A tyrosine on an exposed strand sat in the middle of the site we are going to look at. It belonged to our target, a bacterial GIY-YIG domain-containing protein, and the binder was an antibody Fv. Every structure and binding effect here was computed, and none was measured.

Here is the target: MYYFYILRCSDSSLYCGMTSNLEKRVGEHNSNSSKGAKYLRSKKPVVLVYSETFPDIKTAMNRELQIKRWTKDKKEALIKGDVELLKKL

And here is the starting antibody: VH: EVQLVQSGAEVKKPGASVKVSCKASGYTITLWIMHWVRQAPGQGLEWIGYIIPQNGETTYRRKFQGRVTMTADTSTSTVYMELSSLRSEDTAVYYCARGLSNSPTTVTLDYWGQGTLVTVSS VL: DVQVTQSPSSLSASVGDRVTITCRSSQSLEDEDLGDVLSWYLHKPGKAPQLLIYEASNRASGVPDRFSGSGSGTDFTLTISSLQPEDFATYYCQQGLPGPSTFGQGTKVEIK

Computed backbone of the complex, before any changes:
């Protein structure tokens, strides 16, 4: 199984990623190890606020690419489950 | 292995409250949304709502608003659903179920508890 | 509220039969940002429901390939290509939008 995910950073910004193991990847981003994303090193702790599950890597990658282009407001609507606001943005 | 283990059957009188527990194992509950679904005798499945254990946020189906409260205790990996002001039509099997995704926009339920029979009779 | 309606309400079939169950939504479930949020479940008495299909056509983990989902928008189909003894159960479709999510009334598949 593959996951698209959104993290809330310590500065309230959002970070999108993809992984095959959510728990491990969130732990890596919050650790002092080099396995976490370089961009997130100054933004710890990070909290998982959203994810989607896919049967294959290609579908998860396509979803990540789609959502990365969204505005912060549209990502926030997705995280909240505000389907009506999501449609307007 | 993901498992959801619910508390045992309950018999209640009209006007009482019931609190059903759902203990999760095999995954980290703060990374997933937990839903509740019920099935009355001879009826289909009815979605009640969800809780996001990470922050305690809830959404309830309108017909249950004001009567249902969902809570999570992350230290014990347990979620709870309390239903108050019970009526005979609340007699049902209540299920906790994990969302396939940690997404409040999509209700897809991949792992289910064994169910808890709540009987409301005078 | 978005309603989903299944057809038929029940059917009798033999082992090896091809079984088709339809689900119609009162509103289109097609969404460019969310996809078709329609799922299929199998439910046997005394057991928890089991997810079979999500997003209209994706098989859940461990579900045999004799189960397939198709359709989009308002019309969806669950197909069992060759019915097995363990497939006698009630099947539910579900639209998964949270405002509220709703299930079909069920389709009981009985042994002939």
């Amino acid at each position: 199984m593959y996951y698209f995910y959104i993290l809330r950073c310590s500065d309230s910004s959002l970070y999108c990623g993809m992984t095959s193991n959510l728990e491990k990847r969130v732990g890596e981003h919050n650790s002092n190890s080099s396995k976490g994303a370089k961009y997130l090193r100054s933004k710890k702790p990070v909290v998982l606020v959203y994810s989607e599950t896919f049967p294959d890597i290609k579908t998860a990658m396509n979803r990540e690419l789609q959502i990365k282009r969204w505005t912060k407001d549209k990502k926030e609507a997705l995280i909240k489950g505000d389907v009506e606001l999501l449609k307007k943005l | 292995e993901v498992q959801l283990v619910q508390s045992g059957a309950e018999v209640k009188k009209p006007g009482a409250s019931v609190k059903v527990s759902c203990k999760a194992s095999g995954y980290t509950i703060t990374l997933w949304i937990m839903h509740w679904v019920r099935q009355a005798p001879g009826q289909g499945l009815e979605w009640i709502g969800y809780i996001i254990p990470q922050n305690g946020e809830t959404t309830y189906r309108r017909k249950f608003q004001g009567r249902v409260t969902m809570t999570a205790d992350t230290s014990t990996s347990t979620v709870y659903m309390e239903l108050s002001s019970l009526r005979s039509e609340d007699t049902a099997v209540y299920y906790c179920a994990r969302g396939l995704s940690n997404s409040p926009t999509t209700v897809t339920l991949d792992y289910w508890g064994q169910g808890t029979l709540v009987t409301v009779s005078s | 509220d978005v309603q989903v309606t299944q057809s038929p309400s029940s059917l009798s079939a033999s082992v090896g039969d091809r079984v088709t169950i339809t689900c119609r939504s009162s509103q289109s479930l097609e969404d460019e940002d969310l996809g078709d949020v329609l799922s299929w479940y199998l439910h046997k008495p005394g057991k928890a429901p089991q997810l079979l299909i999500y997003e209209a056509s994706n098989r859940a983990s461990g579900v045999p390939d004799r189960f397939s989902g198709s359709g989009s928008g308002t019309d969806f189909t669950l197909t069992i290509s060759s019915l097995q003894p363990e497939d006698f159960a009630t099947y539910y479709c579900q639209q998964g939008l949270p405002g509220p999510s709703t299930f079909g009334q069920g389709t009981k598949v009985e042994i002939k």

Numbering is sequential along each chain, rather than by an antibody scheme. I'll label antibody residues heavy or light; all others are the target's. At the start, the heavy CDR3 loop lay along the strand from that tyrosine, Tyr50, to Thr53, while light CDR1 reached Arg63 and Trp70. Each design was made from the best so far, the parent, and compared with it.

We begin with heavy L100E/N102L. Heavy Leu100 had rested on Thr53 and heavy Asn102 on Ser51, each also hydrogen-bonding through its backbone. The predicted call: far worse. No reliable pose emerged, and this pair alone could not tell us which change was responsible.

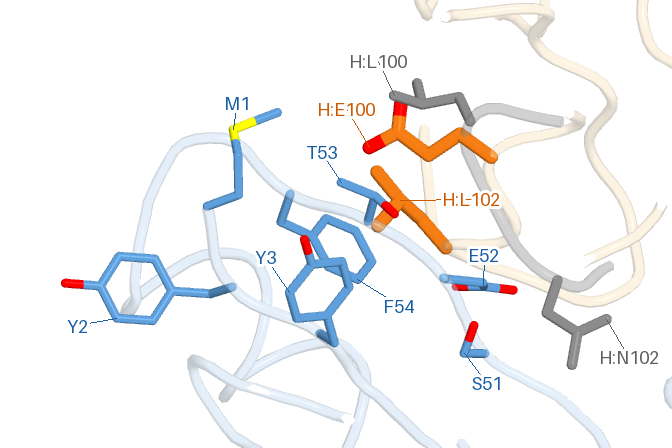
Heavy L100E/N102L laid onto the parent's pose, with old side chains gray, new ones orange, and target residues including Ser51 and Thr53 blue. In every panel, a dashed line is a polar contact in that particular model; a bond that most other predictions lack is treated as absent in the text.

Next came heavy N102F/P104D, replacing the asparagine on Ser51 and a proline nestled against Tyr50, Ile79, Lys80 and Gly81. The pair was predicted to weaken binding greatly. The antibody could not be placed with confidence. Burying a charge in the proline's place may have been costly, though neither change was tried alone.

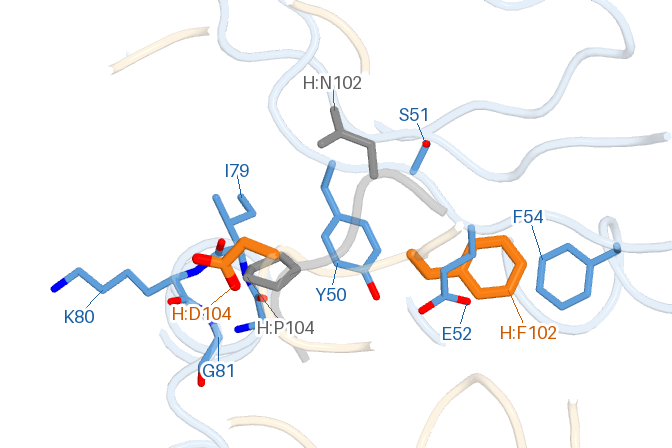
Heavy N102F/P104D laid onto the parent's pose near Tyr50, Ser51 and Ile79.

Heavy S103D changed a serine that touched Tyr50 and hydrogen-bonded to it. This variant's predicted affinity sank far below the parent's. It had no dependable pose, perhaps because a carboxylate is larger than a hydroxyl and harder to strip of water.

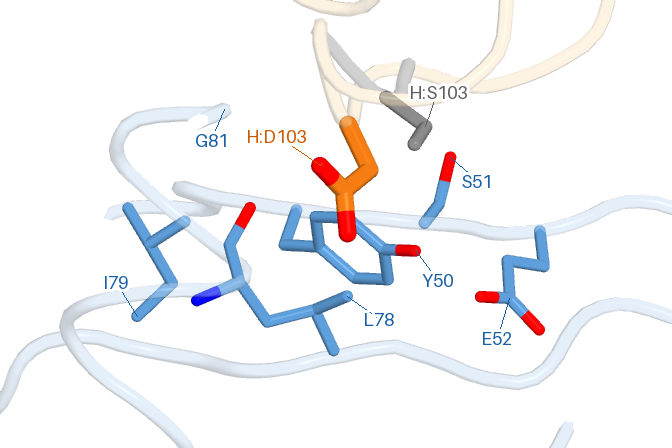
Heavy S103D laid onto the parent's pose near Tyr50 and Glu52.

What if heavy L100E was introduced alone, replacing the leucine on Thr53? The computed verdict was severe impairment. This one change sufficed to leave the pose uncertain, suggesting that the spot suited a nonpolar side chain better than an acid.

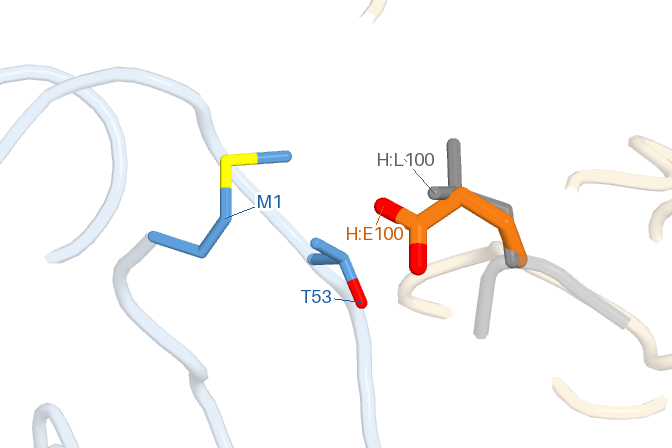
Heavy L100E laid onto the parent's pose beside Met1 and Thr53.

Heavy M34S changed a CDR1 methionine that had no consistent contact with the target. The predicted call: far better, and this became the parent. The serine made no lasting contact either, so the contacts did not explain the gain. An effect on loop shape was one possibility.

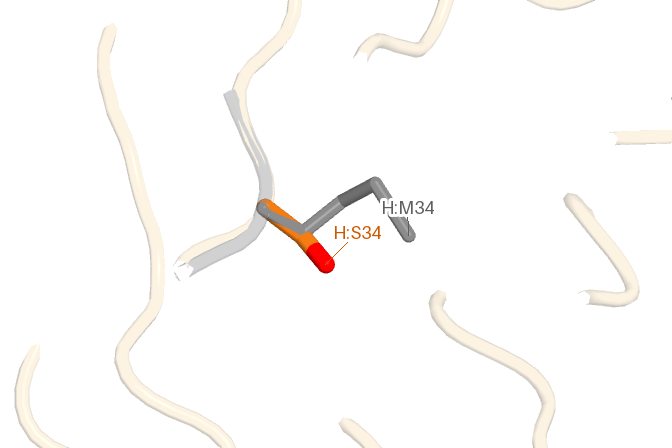
Heavy M34S, with no target residue close enough to be drawn.

Heavy N102L/light P100S replaced the asparagine on Ser51 and a CDR3 proline with no regular target partner. Together they strengthened predicted binding, and both were carried forward. Heavy Leu102 kept the backbone bonds to Ser51 while lying against Leu48, Val49 and Tyr50, and heavy Ser101 gained a hydrogen bond to Thr53. Light Ser100 found no regular partner. The added nonpolar packing was a plausible reason, but the credit belonged to the pair.

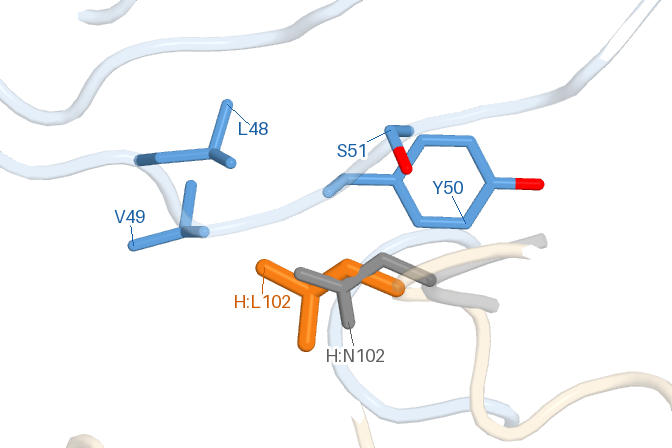
Heavy N102L beside Leu48, Val49, Tyr50 and Ser51.

Light P98W swapped a proline resting on Val83 for tryptophan. The variant's modelled affinity fell far below the parent's. The antibody sat differently, with the tryptophan against Leu86 and Lys87, probably because the large ring did not fit the earlier arrangement.

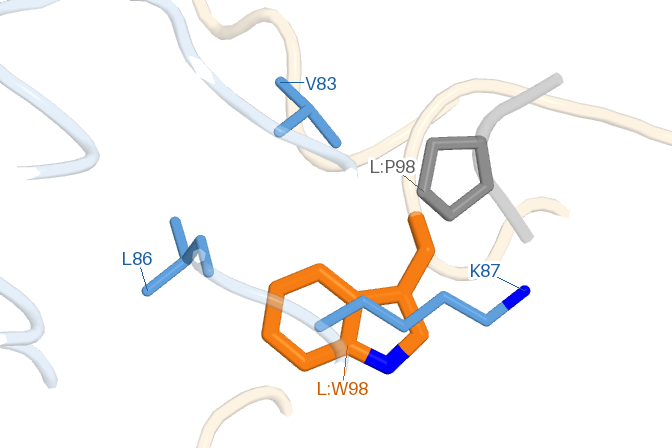
Light P98W near Val83, Leu86 and Lys87, with the parent laid onto the new pose.

Heavy S103D/light D33E changed the serine bonded to Tyr50 and an aspartate that touched Trp70 and bonded through its backbone to Arg63. With both introduced, the computed verdict was severe impairment. No convincing pose remained. Heavy S103D had done that alone, so we learned little about the glutamate.

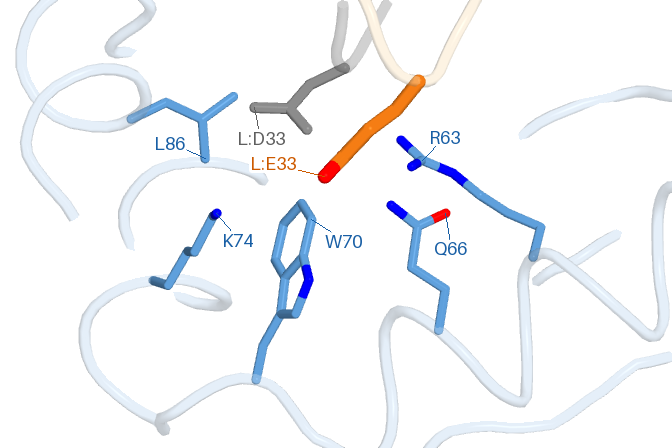
Light D33E laid onto the parent's pose near Arg63, Trp70 and Lys74.

Heavy L102F/P104Y put aromatic rings in place of the leucine along Leu48 to Ser51 and the proline between Tyr50 and Gly81. The predicted call: far worse. The phenylalanine kept the strand contacts, but heavy Tyr104 touched only Ile79 and Lys80. Hydrogen bonds from heavy Ser103 to Tyr50 and heavy Thr28 to Glu23 disappeared, as did heavy Trp32's contact with Leu22. The added bulk may have pried the interface apart.

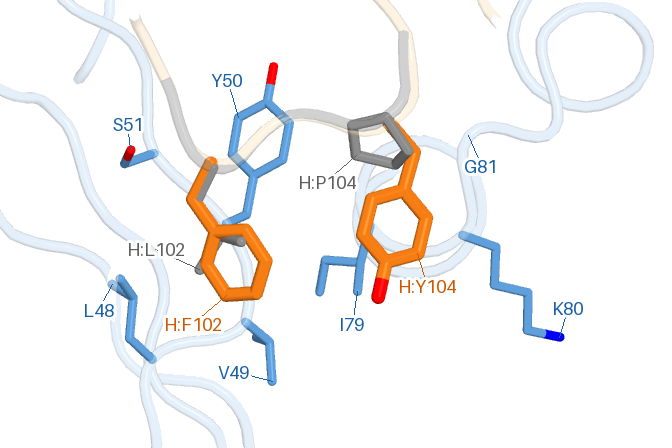
Heavy L102F/P104Y beside Leu48 to Ser51 and Ile79 to Gly81.

Light D33K reversed the charge of the aspartate at Arg63 and Trp70. It left predicted binding about unchanged, and the parent stayed. The lysine kept both contacts and also reached Leu86. Apparently a negative charge was dispensable here, which made sense for a hydrogen bond formed by the backbone.

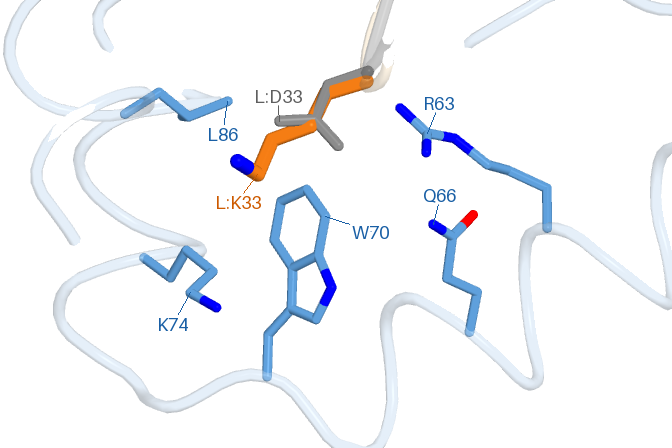
Light D33K beside Arg63, Trp70 and Leu86.

Heavy L102S/T105N replaced the leucine on the strand and a threonine lying against Gly81 and Val83. Expected affinity dropped far below the parent's, and no trustworthy pose was found. Both changes removed nonpolar surface, which may have loosened the loop's hold.

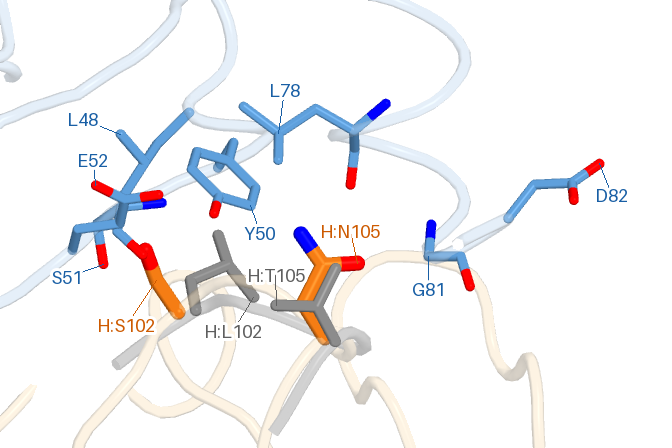
Heavy L102S/T105N laid onto the parent's pose near Leu48, Tyr50 and Gly81.

Suppose we introduce heavy T28R, where threonine had hydrogen-bonded to Glu23 through both side chain and backbone. The computed verdict was essentially no change, and the threonine stayed. Arginine lay against Glu23 and formed a salt bridge, which perhaps only repaid the lost hydrogen bonds.

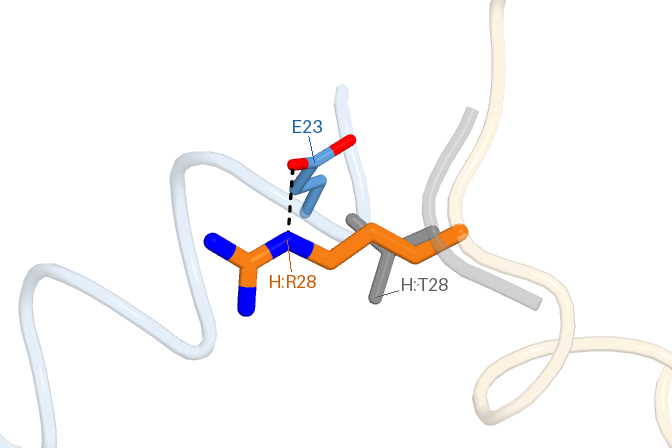
Heavy T28R beside Glu23.

Heavy L102W/S103T enlarged both the leucine on the strand and the serine bonded to Tyr50. The predicted call: far worse. Tryptophan preserved the leucine's contacts, but threonine touched Tyr50 without bonding to it. Heavy Ser101 lost its bonds to Thr53, and heavy Thr105 left Val83. Either change could have nudged the loop out of position.

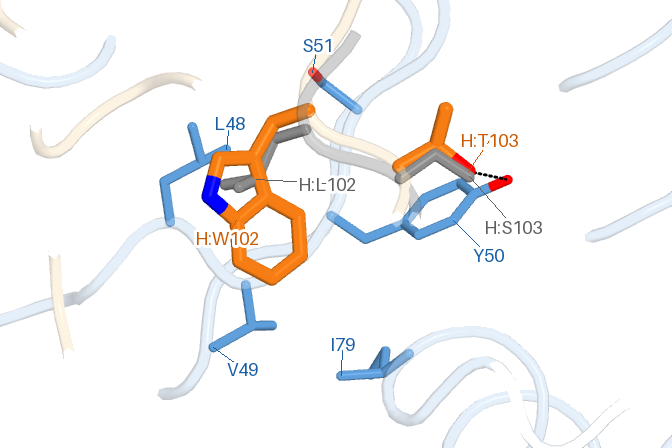
Heavy L102W/S103T beside Leu48 to Ser51 and Ile79.

Heavy L102S, on its own, shortened the side chain covering Leu48, Val49 and Tyr50. It sharply weakened predicted binding. In a different pose, the serine paired with Thr53 instead of Ser51, suggesting that the larger side chain had helped keep the loop in register.

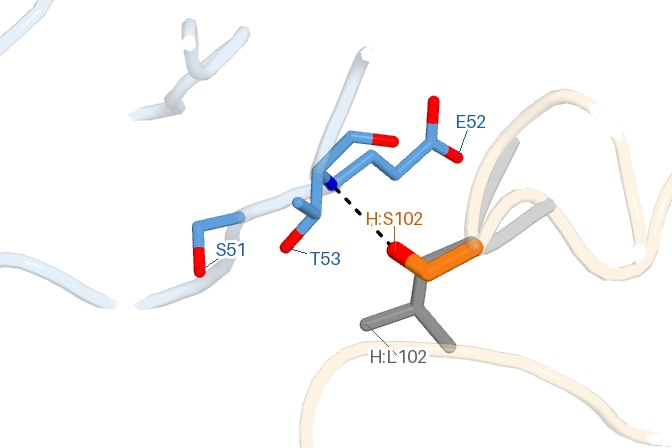
Heavy L102S near Ser51, Glu52 and Thr53, with the parent laid onto the new pose.

Heavy T28S/S101L changed the threonine bonded to Glu23 and a serine that touched Glu52 and hydrogen-bonded to Thr53. Modelled affinity sank far below the parent's. The pose was unresolved. Leucine's lack of a hydroxyl was a likely factor, although the changes were not separated.

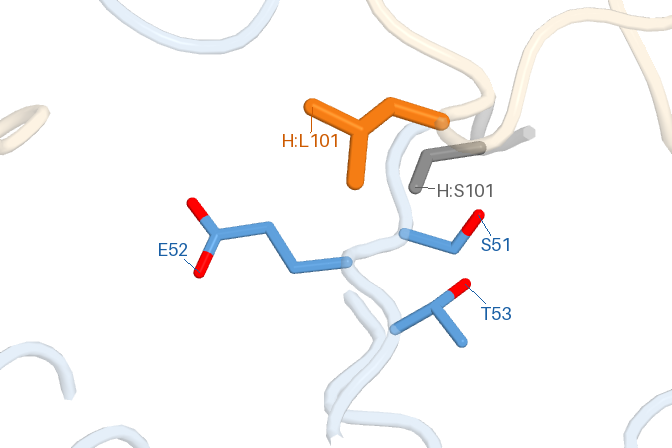
Heavy S101L near Ser51, Glu52 and Thr53.

And if heavy S101H alone replaced that serine at Glu52 and Thr53? The computed verdict was severe impairment. Histidine touched both residues and still bonded to Thr53's backbone, as light Tyr54 now did too, but the bond to Thr53's side chain was gone. The small hydroxyl probably fitted in a way the ring could not.

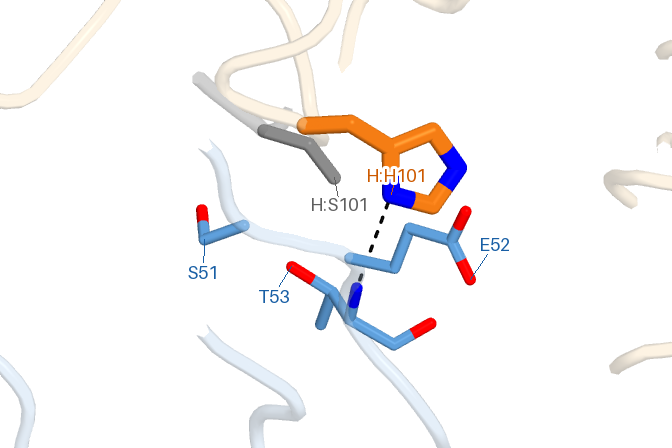
Heavy S101H beside Ser51, Glu52 and Thr53.

Light D33I/Y54F replaced the aspartate at Arg63 and Trp70 and a framework tyrosine that only grazed Met1, Thr53, Phe54 and Pro55. The pair strengthened predicted binding and was kept. Light Ile33 retained the backbone bond to Arg63 and traded Trp70 for Leu86 and Lys87. Light Phe54 settled on Met1, and light Asp31 gained a salt bridge to Lys87. Better nonpolar packing may have helped at either position.

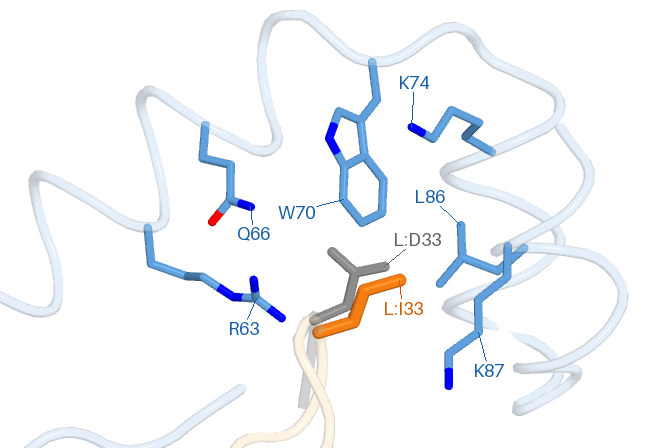
Light D33I near Arg63, Trp70, Leu86 and Lys87.

That design was the best overall, carrying heavy M34S/N102L and light D33I/Y54F/P100S. It had a confidently modelled interface and was predicted to bind far better than the start.

Here is its sequence: VH: EVQLVQSGAEVKKPGASVKVSCKASGYTITLWISHWVRQAPGQGLEWIGYIIPQNGETTYRRKFQGRVTMTADTSTSTVYMELSSLRSEDTAVYYCARGLSLSPTTVTLDYWGQGTLVTVSS VL: DVQVTQSPSSLSASVGDRVTITCRSSQSLEDEILGDVLSWYLHKPGKAPQLLIFEASNRASGVPDRFSGSGSGTDFTLTISSLQPEDFATYYCQQGLPGSSTFGQGTKVEIK

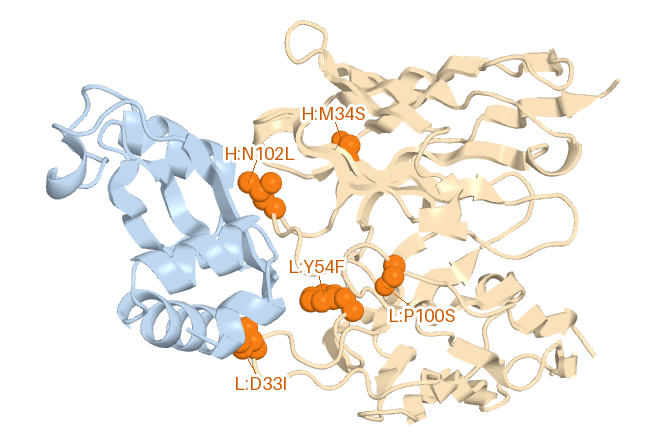
The whole final complex, with the target pale blue, the antibody pale orange, and side chains that differ from the start as orange spheres.

So what did this target want? The predictions favored a heavy CDR3 whose backbone bonded to Ser51 and Thr53, with heavy Leu100 and heavy Leu102 supplying nonpolar packing. They favored small hydroxyls at heavy Ser101 and heavy Ser103, bonding to Thr53 and Tyr50. Compact heavy Pro104 and heavy Thr105 completed the loop, though these were changed only in pairs. Away from the contacts, serine was strongly preferred to methionine at heavy 34.

Around that core, the predictions favored light Ile33 and light Phe54 together, facing Leu86 and Met1, and accepted threonine or arginine at heavy 28, opposite Glu23. They argued against acids at heavy 100 or 103, serine at heavy 102, bulky replacements at heavy 101 or light 98, and enlarging two residues at once around Tyr50.